Mutating a minibinder against a DUF2384 domain-containing protein

The target was a DUF2384 domain-containing protein from Bacteroidota, possibly a single domain of a longer chain. Its site was mostly helical, mixing hydrophobic and charged side chains, with a short loop alongside. All structures and binding effects described here were computed, not measured.

Target sequence: MKIIKNGISKTYLEVLKKATSLDYDSLAGALSVTRATLINKKGTEKFSGQISERIVSLADLYSFGYEVFEDKDRFNKWMFIPNQALGGLAPFDIVDNYYGREEIRSLIGRVAYGVYS

Starting binder sequence: DVEFTISEYEGGDHWRLEFEADGRVLRFEVRREKNLYYVTFPDYGEFPVEDFDELLQVAMFIMRLLQ

This is the structural model for those sequences.
Amino acid sequence: MKIIKNGISKTYLEVLKKATSLDYDSLAGALSVTRATLINKKGTEKFSGQISERIVSLADLYSFGYEVFEDKDRFNKWMFIPNQALGGLAPFDIVDNYYGREEIRSLIGRVAYGVYS
Amino acid sequence: DVEFTISEYEGGDHWRLEFEADGRVLRFEVRREKNLYYVTFPDYGEFPVEDFDELLQVAMFIMRLLQ
């Protein structure tokens, strides 16, 4: 169920940023927006529907990773570790698009079945 | 399927809230200042929220991160 009705607020983004330990440059890259786009929103201001969907998608991916890894710090680090299943790229290198996020989600799922990478 | 409890604290502009879902409990505080509410989540700090829908949205996200 999508609980977001009128866009995602800056507060939600700030919680995501704190949870993931991403800086604004990395977060902007993952969301395919400029750093200014993220920073210029203030307080309870809301992002556009398109950007809001990207934020929720990234949050869902990390939430799934945290659930599977049961260790937030370990998952956060894993996102930056080169991975043979990704041809030597780190998960974070491909997180900025739909297909990359789907591939990461699949890889996290393999960890859930006891296949580590 | 969220359950919540509200306890007023310090005279009407400060509340303690407890959200519970799927065996997970998030306890946090809300204070009012002027026309905004400020929510303080353990380990995440203080954030402004405009209304209950926004509070619920953010609180439910944090509850998913509890592991």
């Amino acid at each position: 169920m999508k609980i977001i009705k009128n866009g995602i607020s800056k507060t939600y983004l700030e919680v995501l940023k704190k949870a993931t330990s991403l800086d604004y440059d990395s977060l902007a890259g993952a969301l395919s927006v400029t750093r200014a786009t993220l920073i210029n929103k203030k307080g309870t201001e809301k992002f556009s529907g398109q950007i809001s969907e990207r934020i929720v998608s990234l949050a869902d991916l990390y939430s799934f990773g945290y659930e599977v890894f049961e260790d937030k710090d370990r998952f956060n680090k894993w996102m930056f570790i080169p991975n043979q299943a990704l041809g030597g790229l780190a998960p974070f290198d491909i997180v900025d698009n739909y297909y990359g996020r789907e591939e990461i989600r699949s890889l996290i799922g393999r960890v859930a079945y006891g296949v580590y990478s | 399927d969220v359950e919540f409890t509200i306890s007023e604290y310090e005279g009407g502009d400060h509340w303690r809230l407890e959200f519970e879902a799927d065996g997970r409990v998030l306890r946090f505080e809300v204070r009012r200042e002027k026309n905004l509410y400020y929510v303080t989540f353990p380990d995440y700090g203080e954030f402004p929220v405009e209304d209950f829908d926004e509070l619920l949205q953010v609180a439910m996200f944090i509850m998913r991160l509890l592991q």

The 67-residue binder faced the site with its fifth strand and its helix. Each step mutated the template, meaning the best binder so far, and was judged against it.

Step 1. I62→T was predicted to strengthen binding. This helix position touched target V15 both before and after, while binder F41 newly reached V15, binder L65 reached target L16, and the backbone of binder R64 hydrogen-bonded to target S63. The smaller threonine may have let its neighbours settle closer. The variant became the template.

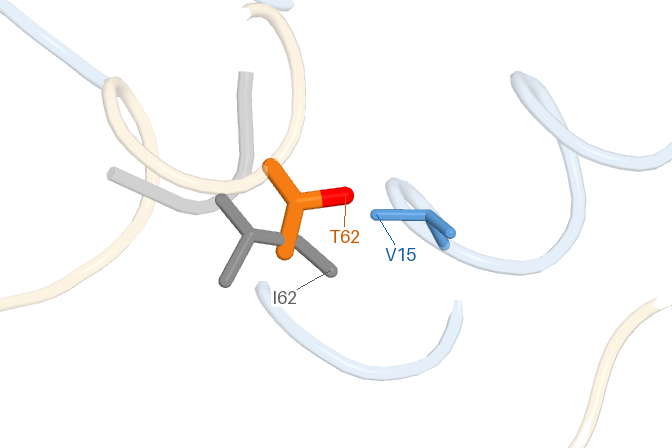
I62→T beside target V15, with the old side chain gray, the new one orange and target residues blue. Dashes in these pictures mark polar contacts in a single prediction; the text counts only contacts that most of the models share.

Step 2. With E29→K, predicted binding was weaker. Neither side chain on the third strand touched the target consistently, yet binder F41 lost target V15 and binder Q67 lost target K72. The charge reversal presumably acted indirectly, and the template was kept.

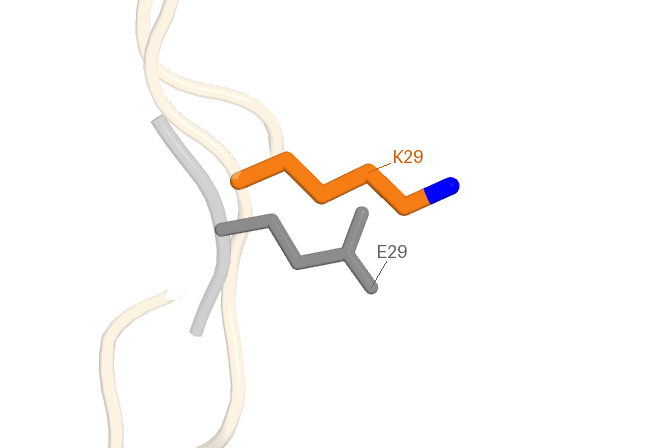
E29→K, with no target residue near enough to draw.

Step 3. Y44→W + P48→Q + Q67→H gave much lower predicted affinity. Tryptophan kept tyrosine's contacts with target V15, K18 and A19 but lost its hydrogen bond to K72. Glutamine at 48 lost target G43, and binder F41 lost V15. Histidine's new hydrogen bonds to the backbone of target Y66 and E70 did not rescue the set, and no single mutation could be blamed.

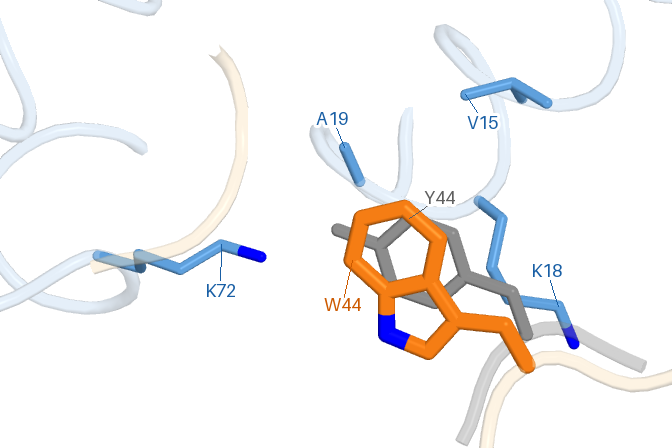
Y44→W among target V15, K18, A19 and K72.

Step 4. Q57→N was predicted to be tolerated, with no real change. The shorter amide on the helix touched target K2 instead of I4, suggesting that this edge contact was adjustable. The template kept glutamine.

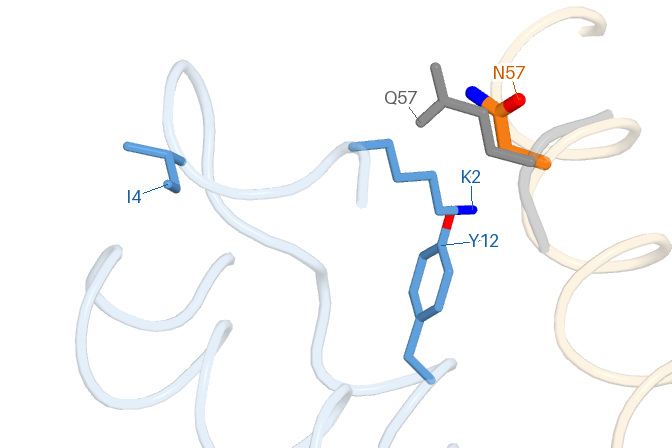
Q57→N near target K2, I4 and Y12.

Step 5. F41→Q + E50→K + F61→K was predicted to be severely damaging, and the binder could not be placed reliably. Binder F41 had touched target V15, E50 had touched target T44, and F61 had covered target M1, Y12, V15 and A59. Replacing hydrophobic rings with polar and charged groups was a plausible cause, though not an isolated one.

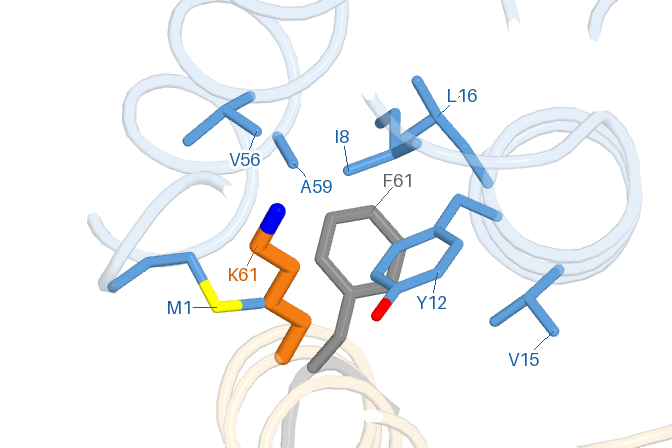
F61→K, overlaid on the earlier design's pose, with target Y12, V15, A59 and their neighbours.

Step 6. Predicted binding was far weaker after F47→Y + Q57→K + Q67→V. Tyrosine on the fifth strand kept target T11 and E14 but lost V15, lysine moved from target I4 to I3, and valine only grazed K72. Binder Y44 also lost target A19 and its hydrogen bond to K72. New contacts from binder L66 to target K18 and A19 apparently could not compensate.

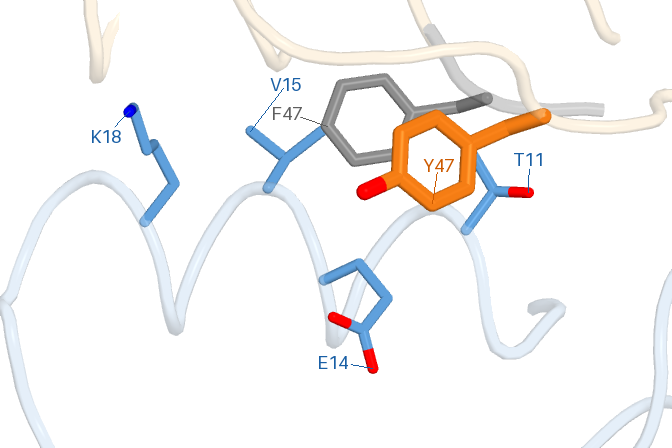
F47→Y beside target T11, E14, V15 and K18.

Step 7. F47→L + E54→L + R64→L lowered predicted affinity sharply and left no trustworthy model of the complex. The set removed the ring lying against target T11, E14 and V15, the glutamate hydrogen-bonded to target S9, and the arginine salt-bridged to target D60. Their separate costs could not be told apart.

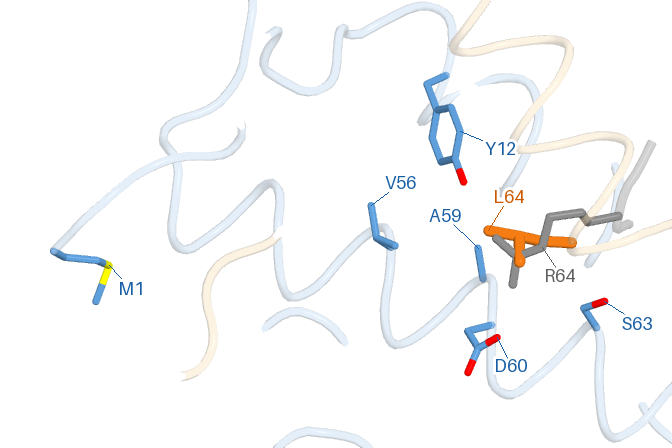
R64→L near target D60, S63 and surrounding residues.

Step 8. F47→I alone was predicted to weaken binding greatly, again without a reliable placement. Isoleucine is hydrophobic too, but branched and shorter, so the surface formed by target T11, E14 and V15 probably needed phenylalanine's broad, flat ring. This mutation showed that position 47 could account for a large loss by itself.

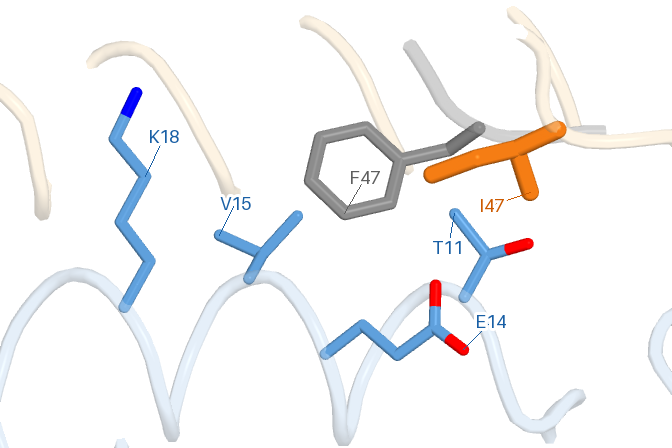
F47→I facing target T11, E14, V15 and K18.

Step 9. For T40→L, predicted affinity was lower. This fourth-strand position had no persistent contact with the target in either form, so the contacts did not explain the result.

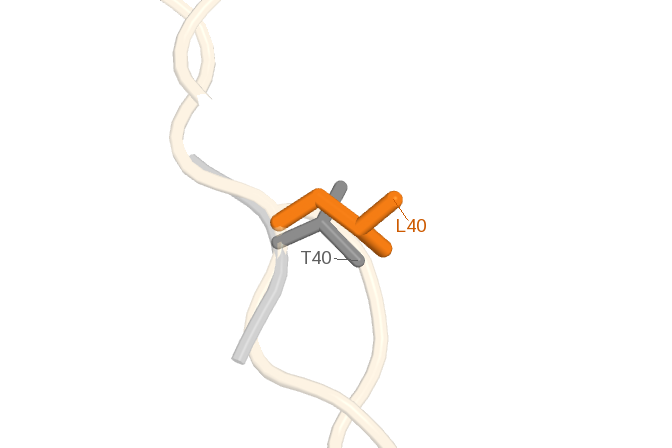
T40→L, with no target residue close enough to show.

Step 10. Q67→T was predicted to be highly damaging. The binder's terminal glutamine had rested against target K72, which threonine scarcely reached, and binder F41 lost target V15. Reach may have mattered, although the histidine of step 3 had retained the K72 contact in a variant that also fared poorly.

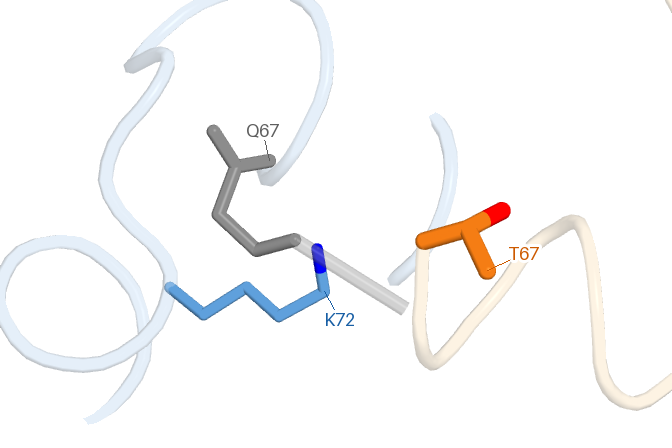
Q67→T near target K72, with the old binder overlaid on the new pose.

Step 11. Y44→L + V58→L + R64→P was predicted to be advantageous. Leucine at 44 kept target K18 and A19 but gave up V15 and the hydrogen bond to K72. Leucine at 58 kept target T11 and Y12, and its backbone gained a hydrogen bond to Y12. Proline lost the salt bridge to target D60 and the bond to S63.

Elsewhere, binder F47 gained target K18, F61 gained target V56, and E50 hydrogen-bonded to target T44, while binder E54 lost its bond to S9. A closer hydrophobic fit may have outweighed the polar losses, but the credit belonged to the set. All three mutations entered the template.

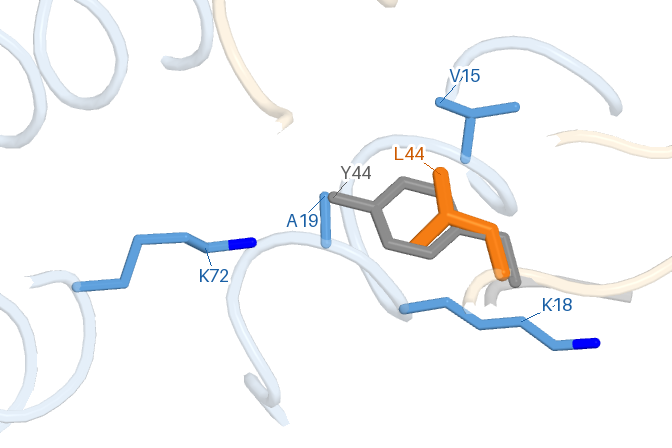
Y44→L with target V15, K18, A19 and K72.

Step 12. F47→R + E54→W + Q57→W made predicted binding much weaker, with no dependable binding arrangement. Binder E54 had only brushed target Y12, and Q57 had touched target I3. The tryptophans might have crowded that edge, but putting a charge in place of the F47 ring, close to target K18, could have sufficed.

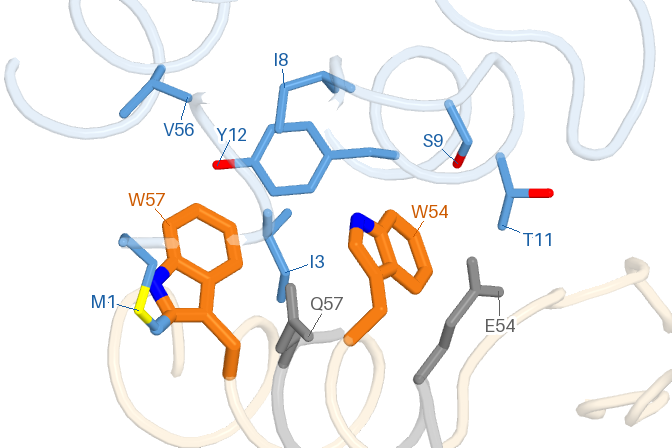
Q57→W + E54→W near target I3, Y12 and adjacent residues.

Step 13. Predicted affinity fell steeply with L65→Q, and the binder's position became uncertain. This leucine, late in the helix, had nestled among target L16, A19, A59 and S63, with its backbone bonded to K72. A polar amide was probably a poor match for that largely nonpolar patch.

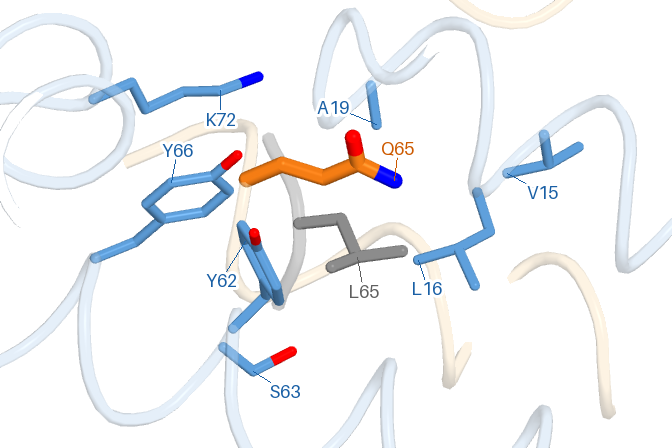
L65→Q, overlaid on the earlier design's pose, with target L16, A19, S63, K72 and their neighbours.

Step 14. I6→A + E8→P + N35→D left predicted binding essentially unchanged. These first-strand and loop positions made no lasting target contact before or after. Binder F61 picked up target M1 without evident benefit, and the template stayed as it was.

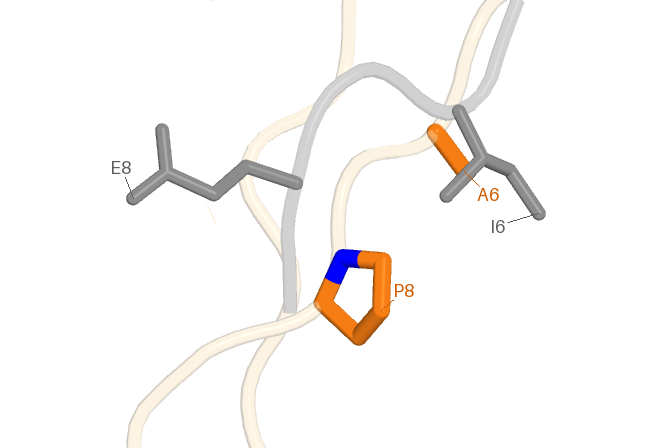
I6→A + E8→P, with no target residue within drawing range.

Step 15. F61→W was predicted to weaken binding. Tryptophan kept target Y12, V15, V56 and A59, added M1 and I55, and hydrogen-bonded to the Y12 backbone. However, binder L65, one helical turn away, lost target A59 and S63. The larger ring seemingly gained its contacts at the expense of an important neighbour.

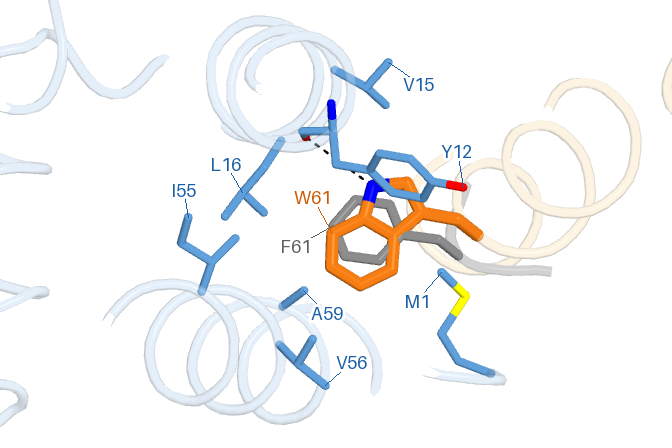
F61→W among target Y12, V15, I55, V56, A59 and nearby residues.

Step 16. E50→A + L58→F + L65→N was predicted to be very damaging, and no convincing complex emerged. Alanine removed the side chain bonded to target T44, and phenylalanine added bulk at target T11 and Y12. Asparagine put another amide at position 65, which step 13 suggested could be costly enough alone.

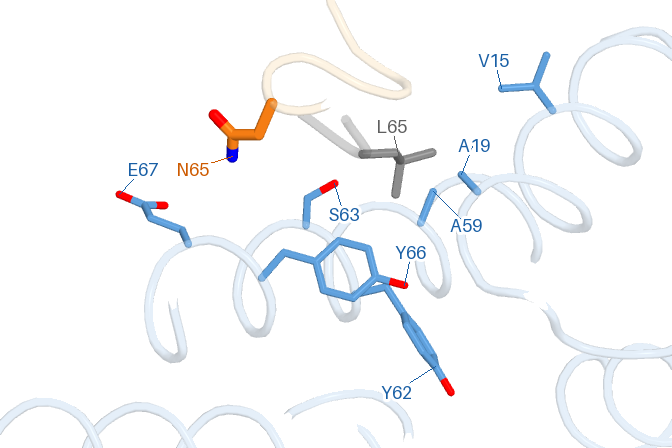
L65→N, overlaid on the earlier design's pose, near target A19, A59, S63 and Y66.

Step 17. With D43→K, predicted affinity was about the same. Neither residue in this loop engaged the target steadily, and, unlike the charge reversal at 29, this one was tolerated. It was not carried forward.

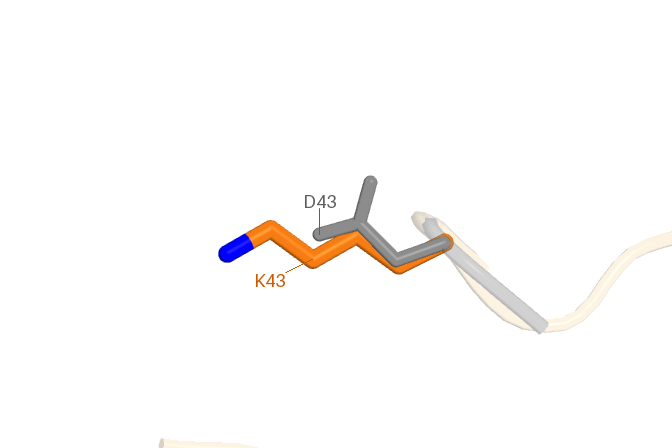
D43→K, with no target residue near enough to appear.

Step 18. After F47→L + L65→V + Q67→E, predicted binding was far weaker. Leucine at 47 retained only target T11, valine left the L16, A19, A59 and S63 patch for target Y66, and glutamate hardly met K72 despite its opposite charge. A new salt bridge from binder E50 to target K46 did not save the variant. The smaller hydrophobic residues probably underfilled their sites.

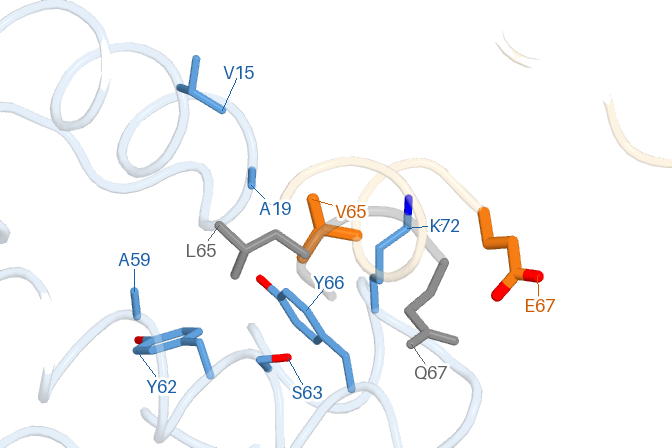
L65→V + Q67→E near target A19, A59, S63, Y66 and K72.

Step 19. F41→L + L44→R + P48→L was predicted to weaken binding drastically, leaving the binding mode unresolved. Binder F41 had touched target V15, L44 had lain against target K18 and A19, and P48 had met target G43 and T44 while its backbone bonded to T11. Repulsion between arginine and K18 was one possible cause, but none was tested alone.

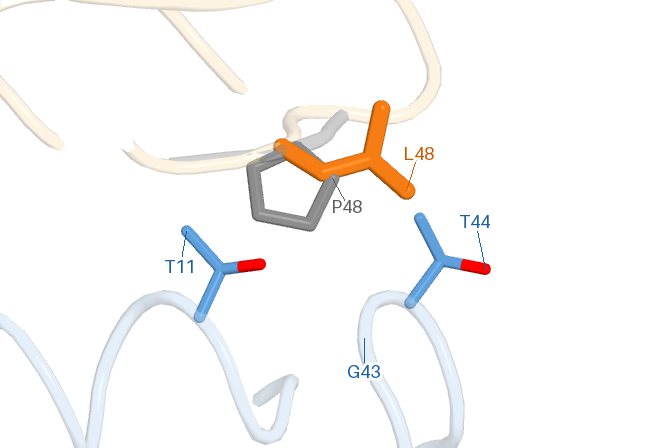
P48→L beside target T11, G43 and T44.

The best design was the template from step 11, carrying Y44→L + V58→L + I62→T + R64→P. Its predicted binding was far stronger than that of the starting binder, and its interface was modelled with confidence.

Final binder sequence: DVEFTISEYEGGDHWRLEFEADGRVLRFEVRREKNLYYVTFPDLGEFPVEDFDELLQLAMFTMPLLQ

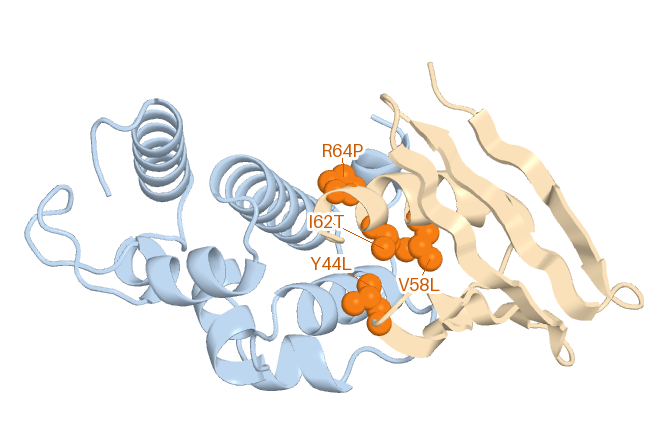
The final complex, with the target pale blue, the binder pale orange and side chains that differ from the start as orange spheres.

For this target, the predictions favored closely fitted hydrophobic side chains around target Y12, V15, A19 and A59. The clearest preferences in the binder were phenylalanine at 47, over target T11, E14, V15 and K18; leucine at 65, against target L16, A19, A59 and S63; and phenylalanine rather than tryptophan at 61. Threonine was favored over isoleucine at 62, and glutamine over threonine at 67, beside target K72. Leucines at 44 and 58 with proline at 64 were supported only as a group. Binder F41, P48 and E50 completed the interface but were never tested singly.

The predictions argued against replacing the ring at 47, making 65 polar, enlarging 61 or shortening 67. They did not require the salt bridge to target D60, did not reliably reward extra contacts, and penalized mutations at binder positions 29 and 40 even though neither held the target directly.